Refining a minibinder against a Marinobacter WGR domain protein

The target is a WGR domain-containing protein from Marinobacter, and the sequence used here may be one domain of it.

Target sequence: MKLHYFHGRSPLHSLVLWQGKRRLELHIKKVSGGIWSVLVLAGGPDGQPDVTRCRGPYPDREKAEAALRQLAGNLLEQGYSPSRDEPVQWTVCAQRLARDLRQQAEANQGHYRFDPEQPEPTL

The starting binder has 63 residues in three helices: NPSEEDLRWLMDLFEMMLESILRREGSISEETKRFLRRIIRKLFREYGFVEEFERAFNYIFNQ

The site combines the target's N-terminal stretch, including Met1, Tyr5, Phe6 and Arg9, with a helix bearing Arg69, Leu76 and Glu77 and a loop bearing Pro82 and Arg84. Binder helix 1 spans all three parts, helix 2 lies beside target Glu77 and Pro82, and helix 3 meets the target's N-terminus.

None of these binders has been made or assayed; all structures and outcomes are computed. Each variant is built from and compared with the parent, the best design so far. Residues belong to the binder unless marked as the target's.

1. The first variant combines F14S, M16Q and R23Y in helix 1 and ranks far worse. In the parent, these positions rest against target Phe6, Arg69 and Gln70, respectively, but the variant cannot be placed reliably. Making two hydrophobic side chains polar is a plausible cause, although the new tyrosine may contribute. The starting design remains the parent.

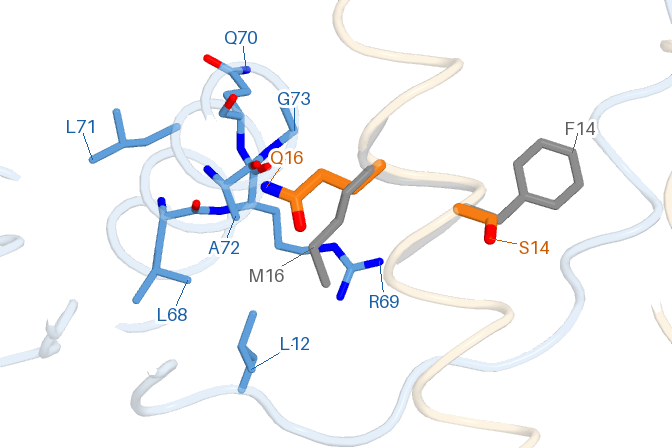
M16Q and F14S are overlaid on the parent's pose near target Leu12, Arg69 and Ala72, with old side chains gray, new ones orange and target residues blue. Throughout, dashed lines are the polar contacts of just the one model drawn; the description keeps to bonds found in a majority of the models.

2. E15Q, alone in helix 1, leaves predicted binding about the same. Glutamine keeps the packing against target Phe6 but gives up salt bridges to target Arg9 and Arg69. The charge therefore seems dispensable in this parent when the side chain keeps its length. The change is not retained.

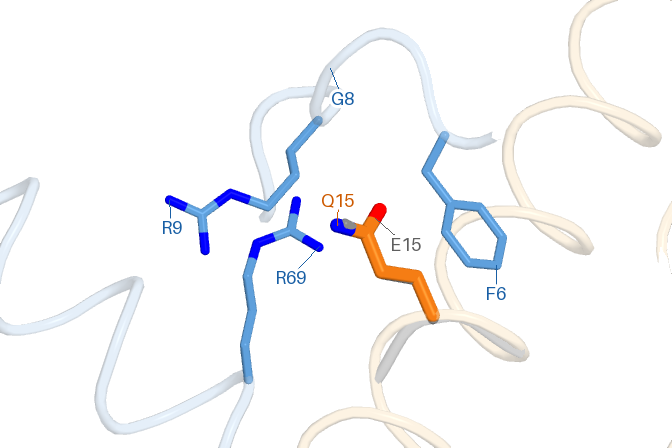
E15Q is shown with target Phe6, Arg9 and Arg69.

3. Trimming a helix 1 side chain with I21V is predicted to boost binding. Both residues lie against target Glu77, so the local contact does not explain the gain. Elsewhere, Arg8 gains a hydrogen bond to the backbone of target Gly8 and Leu13 reaches target Leu15, while Tyr59 stops packing against target His4. The smaller residue may let the helix settle differently. This variant becomes the parent.

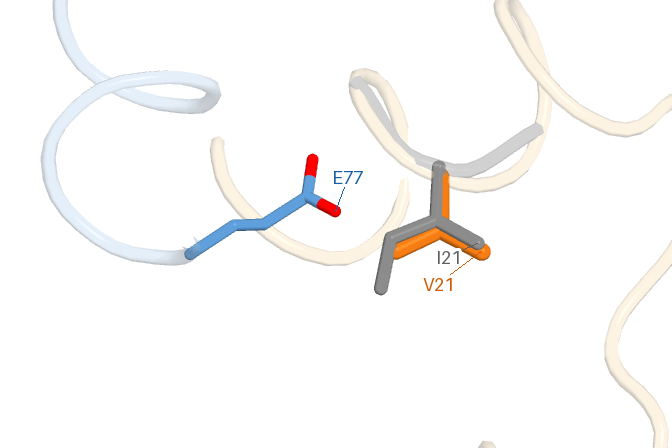
I21V is shown beside target Glu77.

4. With D6A, F35L and F61Y, one change per helix, the design ranks worse and is set aside. Ala6 cannot keep the salt bridge to target Arg84, and the bridge from Glu15 to target Arg69 also disappears, as does a hydrogen bond from Asn62 to target Lys2. Position 35 has little contact to lose, and Tyr61 still meets target Met1, making D6A the likeliest suspect.

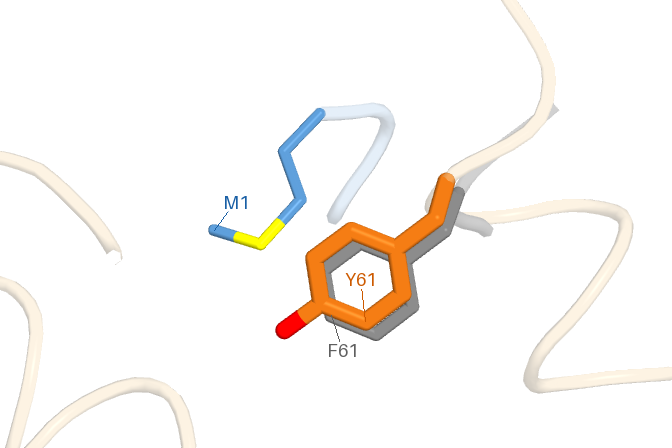
F61Y is shown beside target Met1.

5. F35K and L43Y in helix 2, with I60Y in helix 3, give what is expected to be a stronger binder. Tyr43 keeps leucine's contact with target Pro82 and adds packing and a hydrogen bond to target Ser81. Tyr60 gives up target Phe6 and a backbone bond to target Lys2, but hydrogen-bonds to the backbone of target Leu3, His4 and Tyr5. Lys35 only grazes target Glu77. Either tyrosine could help by pairing a broad ring with a polar tip. All three changes carry forward.

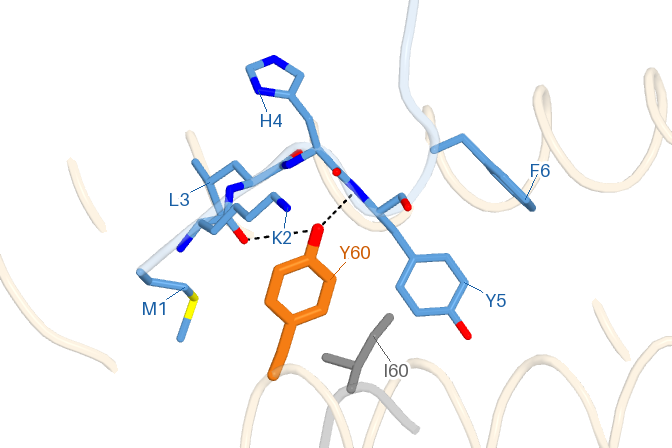
I60Y is shown with target residues Met1 through Phe6.

6. The combination of L13M, M17Y and Y60V ranks better. In helix 1, flexible Met13 adds target Leu15 to leucine's contacts with target Leu76 and Pro82, while Tyr17 takes over methionine's place on target Leu76 and Glu77. Val60 loses tyrosine's hydrogen bonds but restores the original isoleucine's contacts, including target Phe6. Phe14 and Glu15 also regain that ring. Fuller hydrophobic packing may explain the gain, though no change is isolated. This is the new parent.

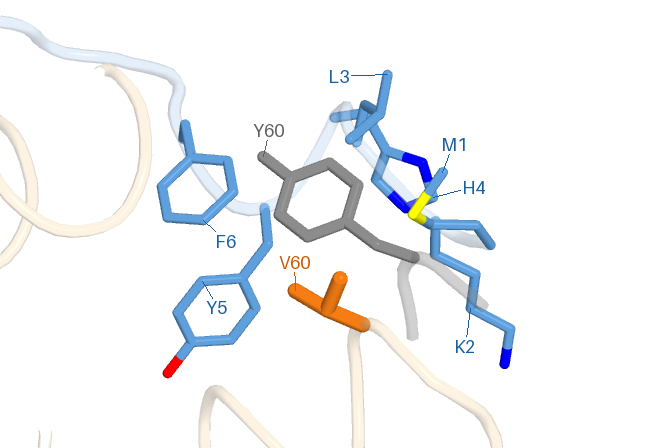
Y60V is shown with target residues Met1 through Phe6.

7. P2R, W9F and S20A, all in helix 1, are predicted to diminish binding greatly. Position 2 stays off the target, and Phe9 keeps tryptophan's partners, target Leu15 and Pro82 through Arg84, with a smaller ring. Ala20 loses serine's hydrogen bonds to target Glu77 and the backbone of target Asn74, while Glu25 comes close to the like-charged target Glu77. Both reduced ring area and poorer polar pairing could matter.

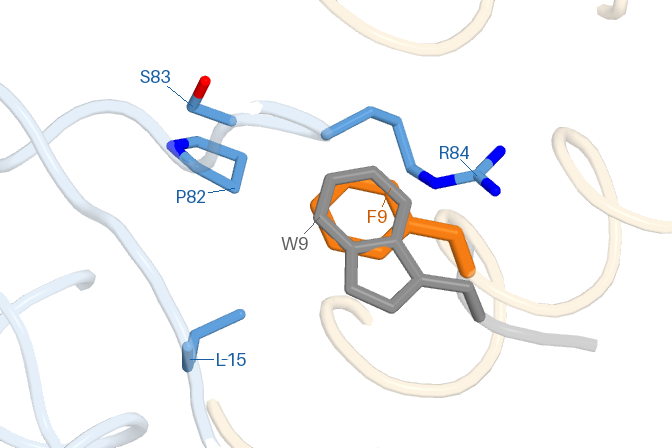
W9F is shown among target Leu15, Pro82, Ser83 and Arg84.

8. A variant carrying D6Q, D12Q and V60W ranks far worse. It has no dependable bound structure, so only the parent offers clues. There, Asp6 and Asp12 form salt bridges with target Arg84 and Arg69, which neutral glutamines cannot reproduce. Tryptophan may fit poorly near target Met1, Tyr5 and Phe6, although variant 5 accommodates a tyrosine there.

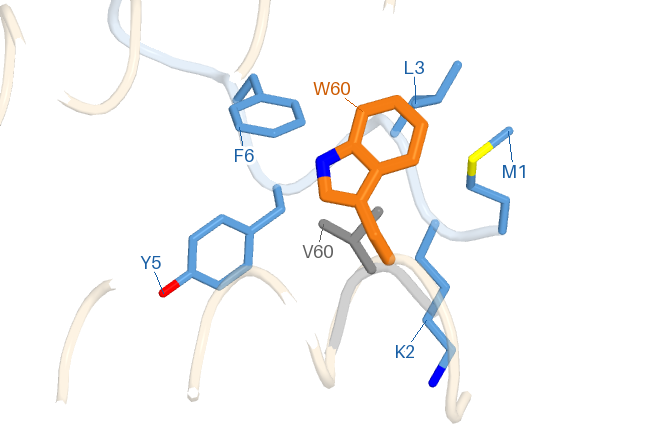
V60W is overlaid on the parent's pose near target Met1, Tyr5 and Phe6.

9. Y17F, E19Q and N62G together are expected to make a weaker binder. Phe17 preserves the packing on target Leu76 and Glu77. Gln19, however, loses the salt bridge to target Arg9, and Gly62, in the C-terminal loop, loses both packing and a hydrogen bond with target Lys2. These missing polar links offer the simplest explanation.

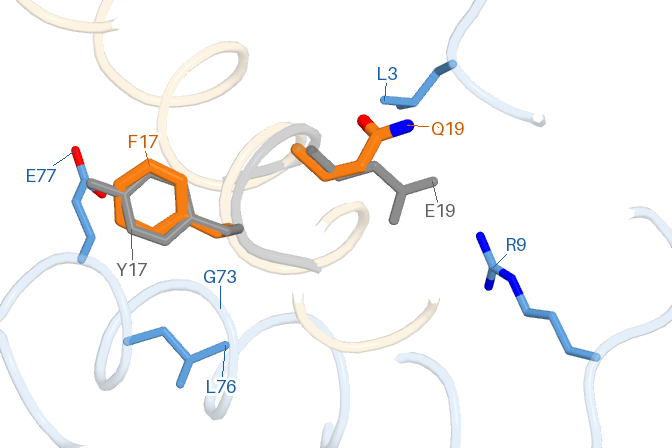
Y17F and E19Q are shown with target Leu3, Arg9, Leu76 and Glu77.

10. Introducing D12E, F14S and Y59F sharply diminishes predicted binding. No convincing complex emerges. Glu12 keeps the charge that pairs with target Arg69 but alters its reach, Ser14 lacks the ring that meets target Phe6, and Phe59 lacks the hydroxyl suited to bonding with target His4. F14S also appears in variant 1, which strengthens the suspicion against it.

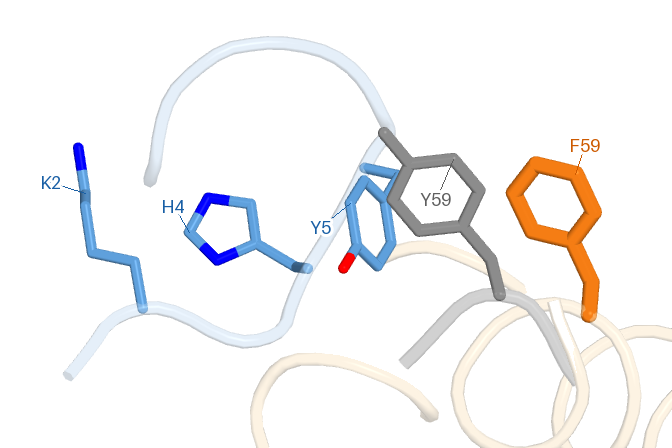
Y59F is shown with target Lys2, His4 and Tyr5.

11. The design with Y17D, Y59F and V60S ranks far worse, and its placement on the target is uncertain. Asp17 would put a negative charge where a ring covers target Leu76 and the acidic target Glu77. Ser60 would offer little to the nonpolar surfaces of target Met1, Tyr5 and Phe6. Either mismatch could add to the loss of the Tyr59 hydroxyl.

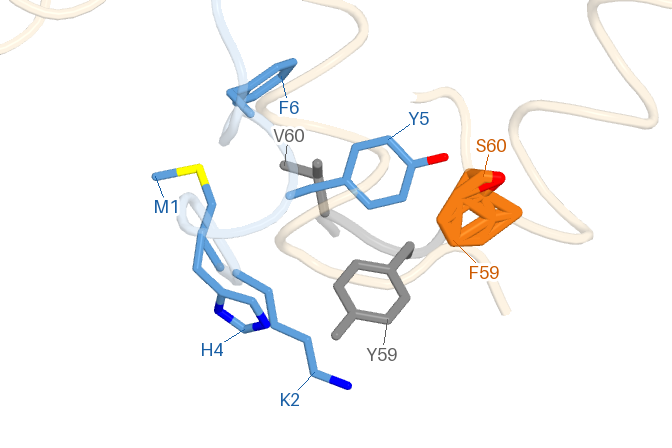
Y59F and V60S are overlaid on the parent's pose near target Met1, His4, Tyr5 and Phe6.

12. E5N and R24T in helix 1, plus I28V in the following loop, yield what is expected to be a much weaker binder. Asn5 loses a backbone hydrogen bond to target Arg84, while Val28 packs more closely on target Met1. Thr24 gives up the salt bridge to target Glu77, and Glu25 now lies near that acid. Exchanging attraction for repulsion may account for much of the drop.

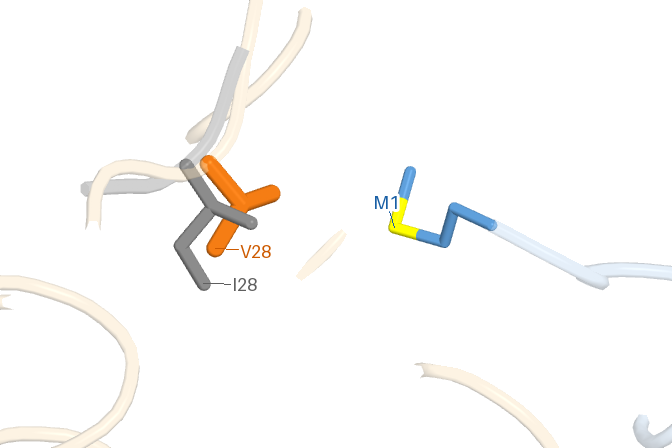
I28V is shown beside target Met1.

13. With L22H, K35E and A56S, the variant ranks far worse. Leu22 in helix 1 nestles against target Met1 and Leu3, whereas the more polar histidine holds neither. Glu35 loses a faint contact with target Glu77, and Ser56 in helix 3 meets target Phe6 instead of Tyr5. The whole binder shifts, suggesting that the original nonpolar contacts help to position it.

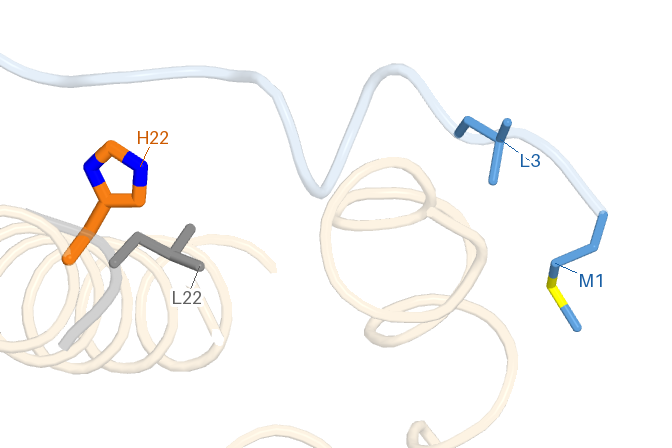
L22H is shown with target Met1 and Leu3.

14. E46R, a single charge reversal in helix 2, is predicted to diminish binding. Neither residue makes lasting contact with the target, so direct contacts do not explain the result. Met13 loses target Leu15 and Leu18 loses target Met1, while Met11 gains target Phe6. An indirect effect on packing or overall charge is possible.

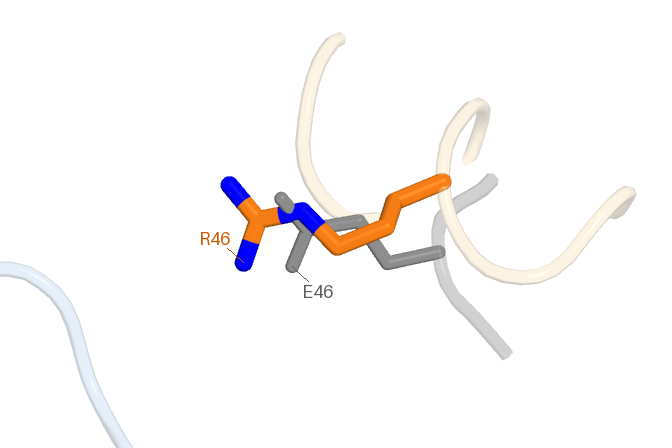
E46R is shown with no target residue near enough to draw.

15. M11F, D12A and F14L, clustered in helix 1, rank far worse as a set. Phe11 adds target Phe6 to methionine's contact with target Tyr5, and Leu14 still touches target Phe6, but Ala12 loses the salt bridge to target Arg69. That loss, or the missing aromatic ring at position 14, may outweigh the added packing.

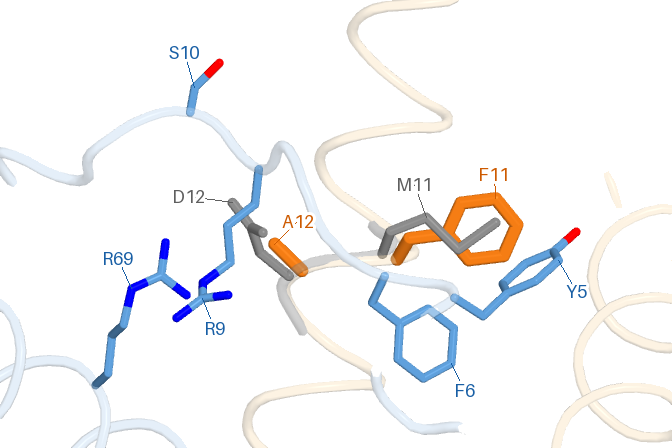
M11F and D12A are shown with target Tyr5, Phe6, Arg9 and Arg69.

16. E15D, E19D and Y47F are expected to produce a far weaker binder. The variant finds no well-defined position on the target. In the parent, both glutamates pair with target Arg9, Glu15 also lies against target Phe6, and Tyr47 in helix 2 leans on target Arg84. Aspartates keep the charge but may be too short, and the lost tyrosine hydroxyl could also count.

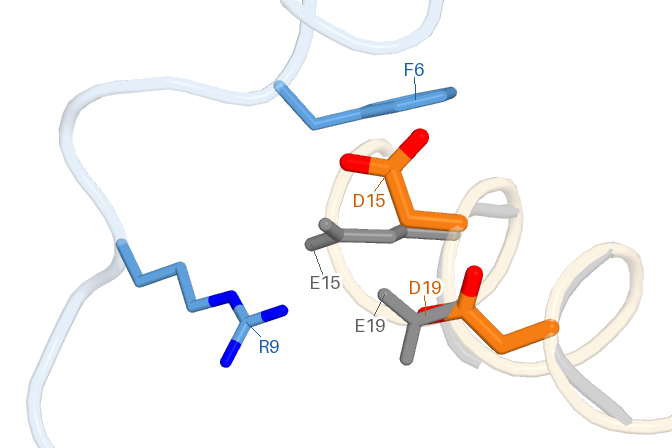
E15D and E19D are overlaid on the parent's pose near target Phe6 and Arg9.

17. M13L and Y17M restore two starting residues, K42R alters helix 2, and the result ranks far worse. Leu13 no longer reaches target Leu15. Met17 keeps tyrosine's partners, but nearby Ser20 loses its hydrogen bond to target Glu77. Arg42 merely brushes target Ser81. This supports a role for Met13, Tyr17 or both in variant 6, without excluding a cost from K42R.

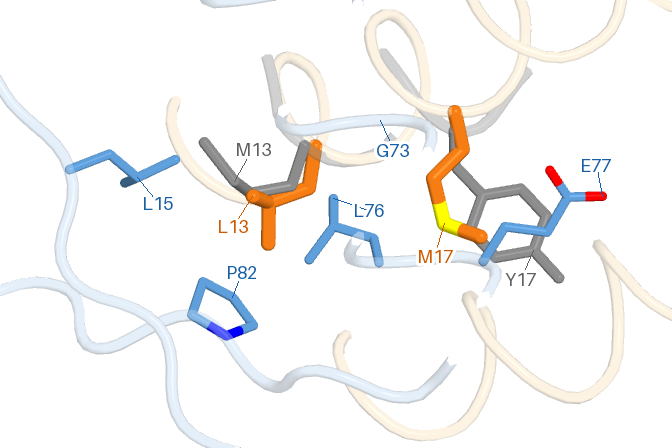
M13L and Y17M are shown with target Leu15, Leu76, Glu77 and Pro82.

18. Under R8Q, K42Q and Y43N, predicted binding diminishes steeply. Gln8 trades marginal contacts for packing on target Phe6, and position 42 stays clear of the target. Asn43 keeps target Pro82 but loses target Ser81, perhaps because it covers less of the loop than a ring does. Asp12 also loses its bridge to target Arg69 and Met13 parts from target Leu76, so the cost may be spread widely.

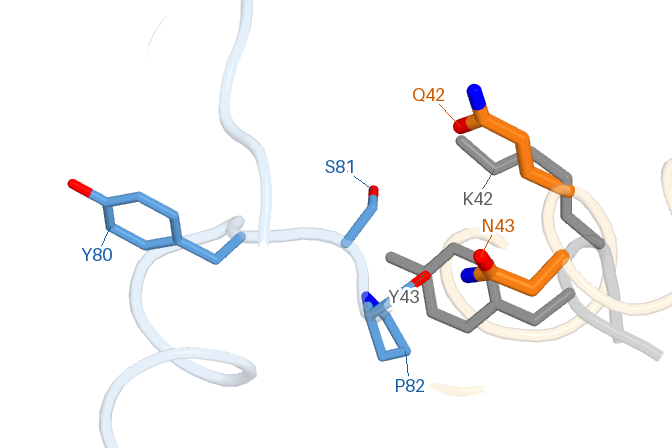
Y43N and K42Q are shown with target Tyr80, Ser81 and Pro82.

19. Combining W9F, F14L and E15L in helix 1 gives a variant that ranks far worse, with no trustworthy bound arrangement. The changes shrink the ring beside target Pro82, alter two partners of target Phe6 and remove an acid facing target Arg9. Since variant 2 tolerates losing that charge, altered shape or polarity seems the likelier cause. The parent stays.

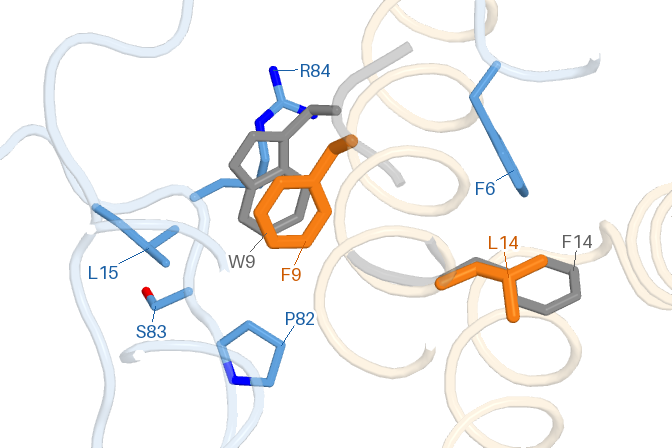
W9F and F14L are shown with target Phe6, Leu15, Pro82 and Arg84.

The best design overall is variant 6, which differs from the start by L13M, M17Y, I21V, F35K, L43Y and I60V. It ranks far better than the starting design, and its interface is predicted with confidence.

Final sequence: NPSEEDLRWLMDMFEMYLESVLRREGSISEETKRKLRRIIRKYFREYGFVEEFERAFNYVFNQ

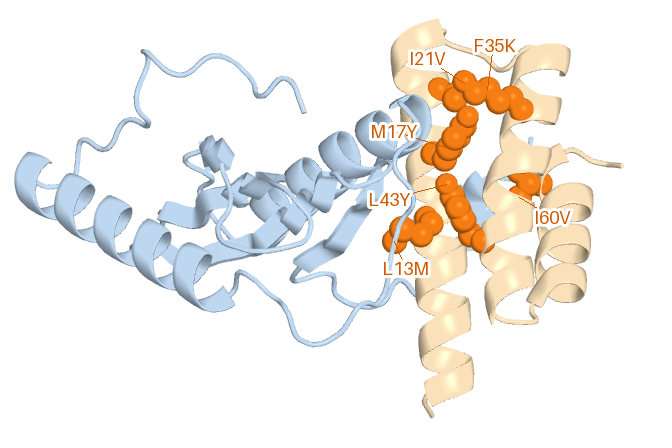
The final complex shows the target in pale blue, the binder in pale orange and side chains that differ from the start as orange spheres.

The predictions favor a binder that covers two hydrophobic patches, although most evidence comes from grouped changes. Around target Leu15, Leu76 and Pro82, they favor large side chains: Trp9, flexible Met13, Tyr17 and Tyr43. At target Met1, Leu3, Tyr5 and Phe6, they favor aromatic Phe14 and Tyr59 alongside nonpolar Leu22, Ala56 and Val60. Valine in place of isoleucine at position 21 is the only gain traced to a single change.

Around these patches, the preferred design matches the target's charges. Asp6, Asp12 and Glu19 face target Arg84, Arg69 and Arg9, while Arg24 and the Ser20 hydroxyl engage target Glu77. Position 15 accepts glutamine, at least in the starting design. The predictions argue against making the packing residues polar, shrinking the rings at positions 9, 14 and 43, shortening the acids that reach target Arg9, bringing negative charge near target Glu77, and replacing Glu46 with arginine, even though it lies outside the interface.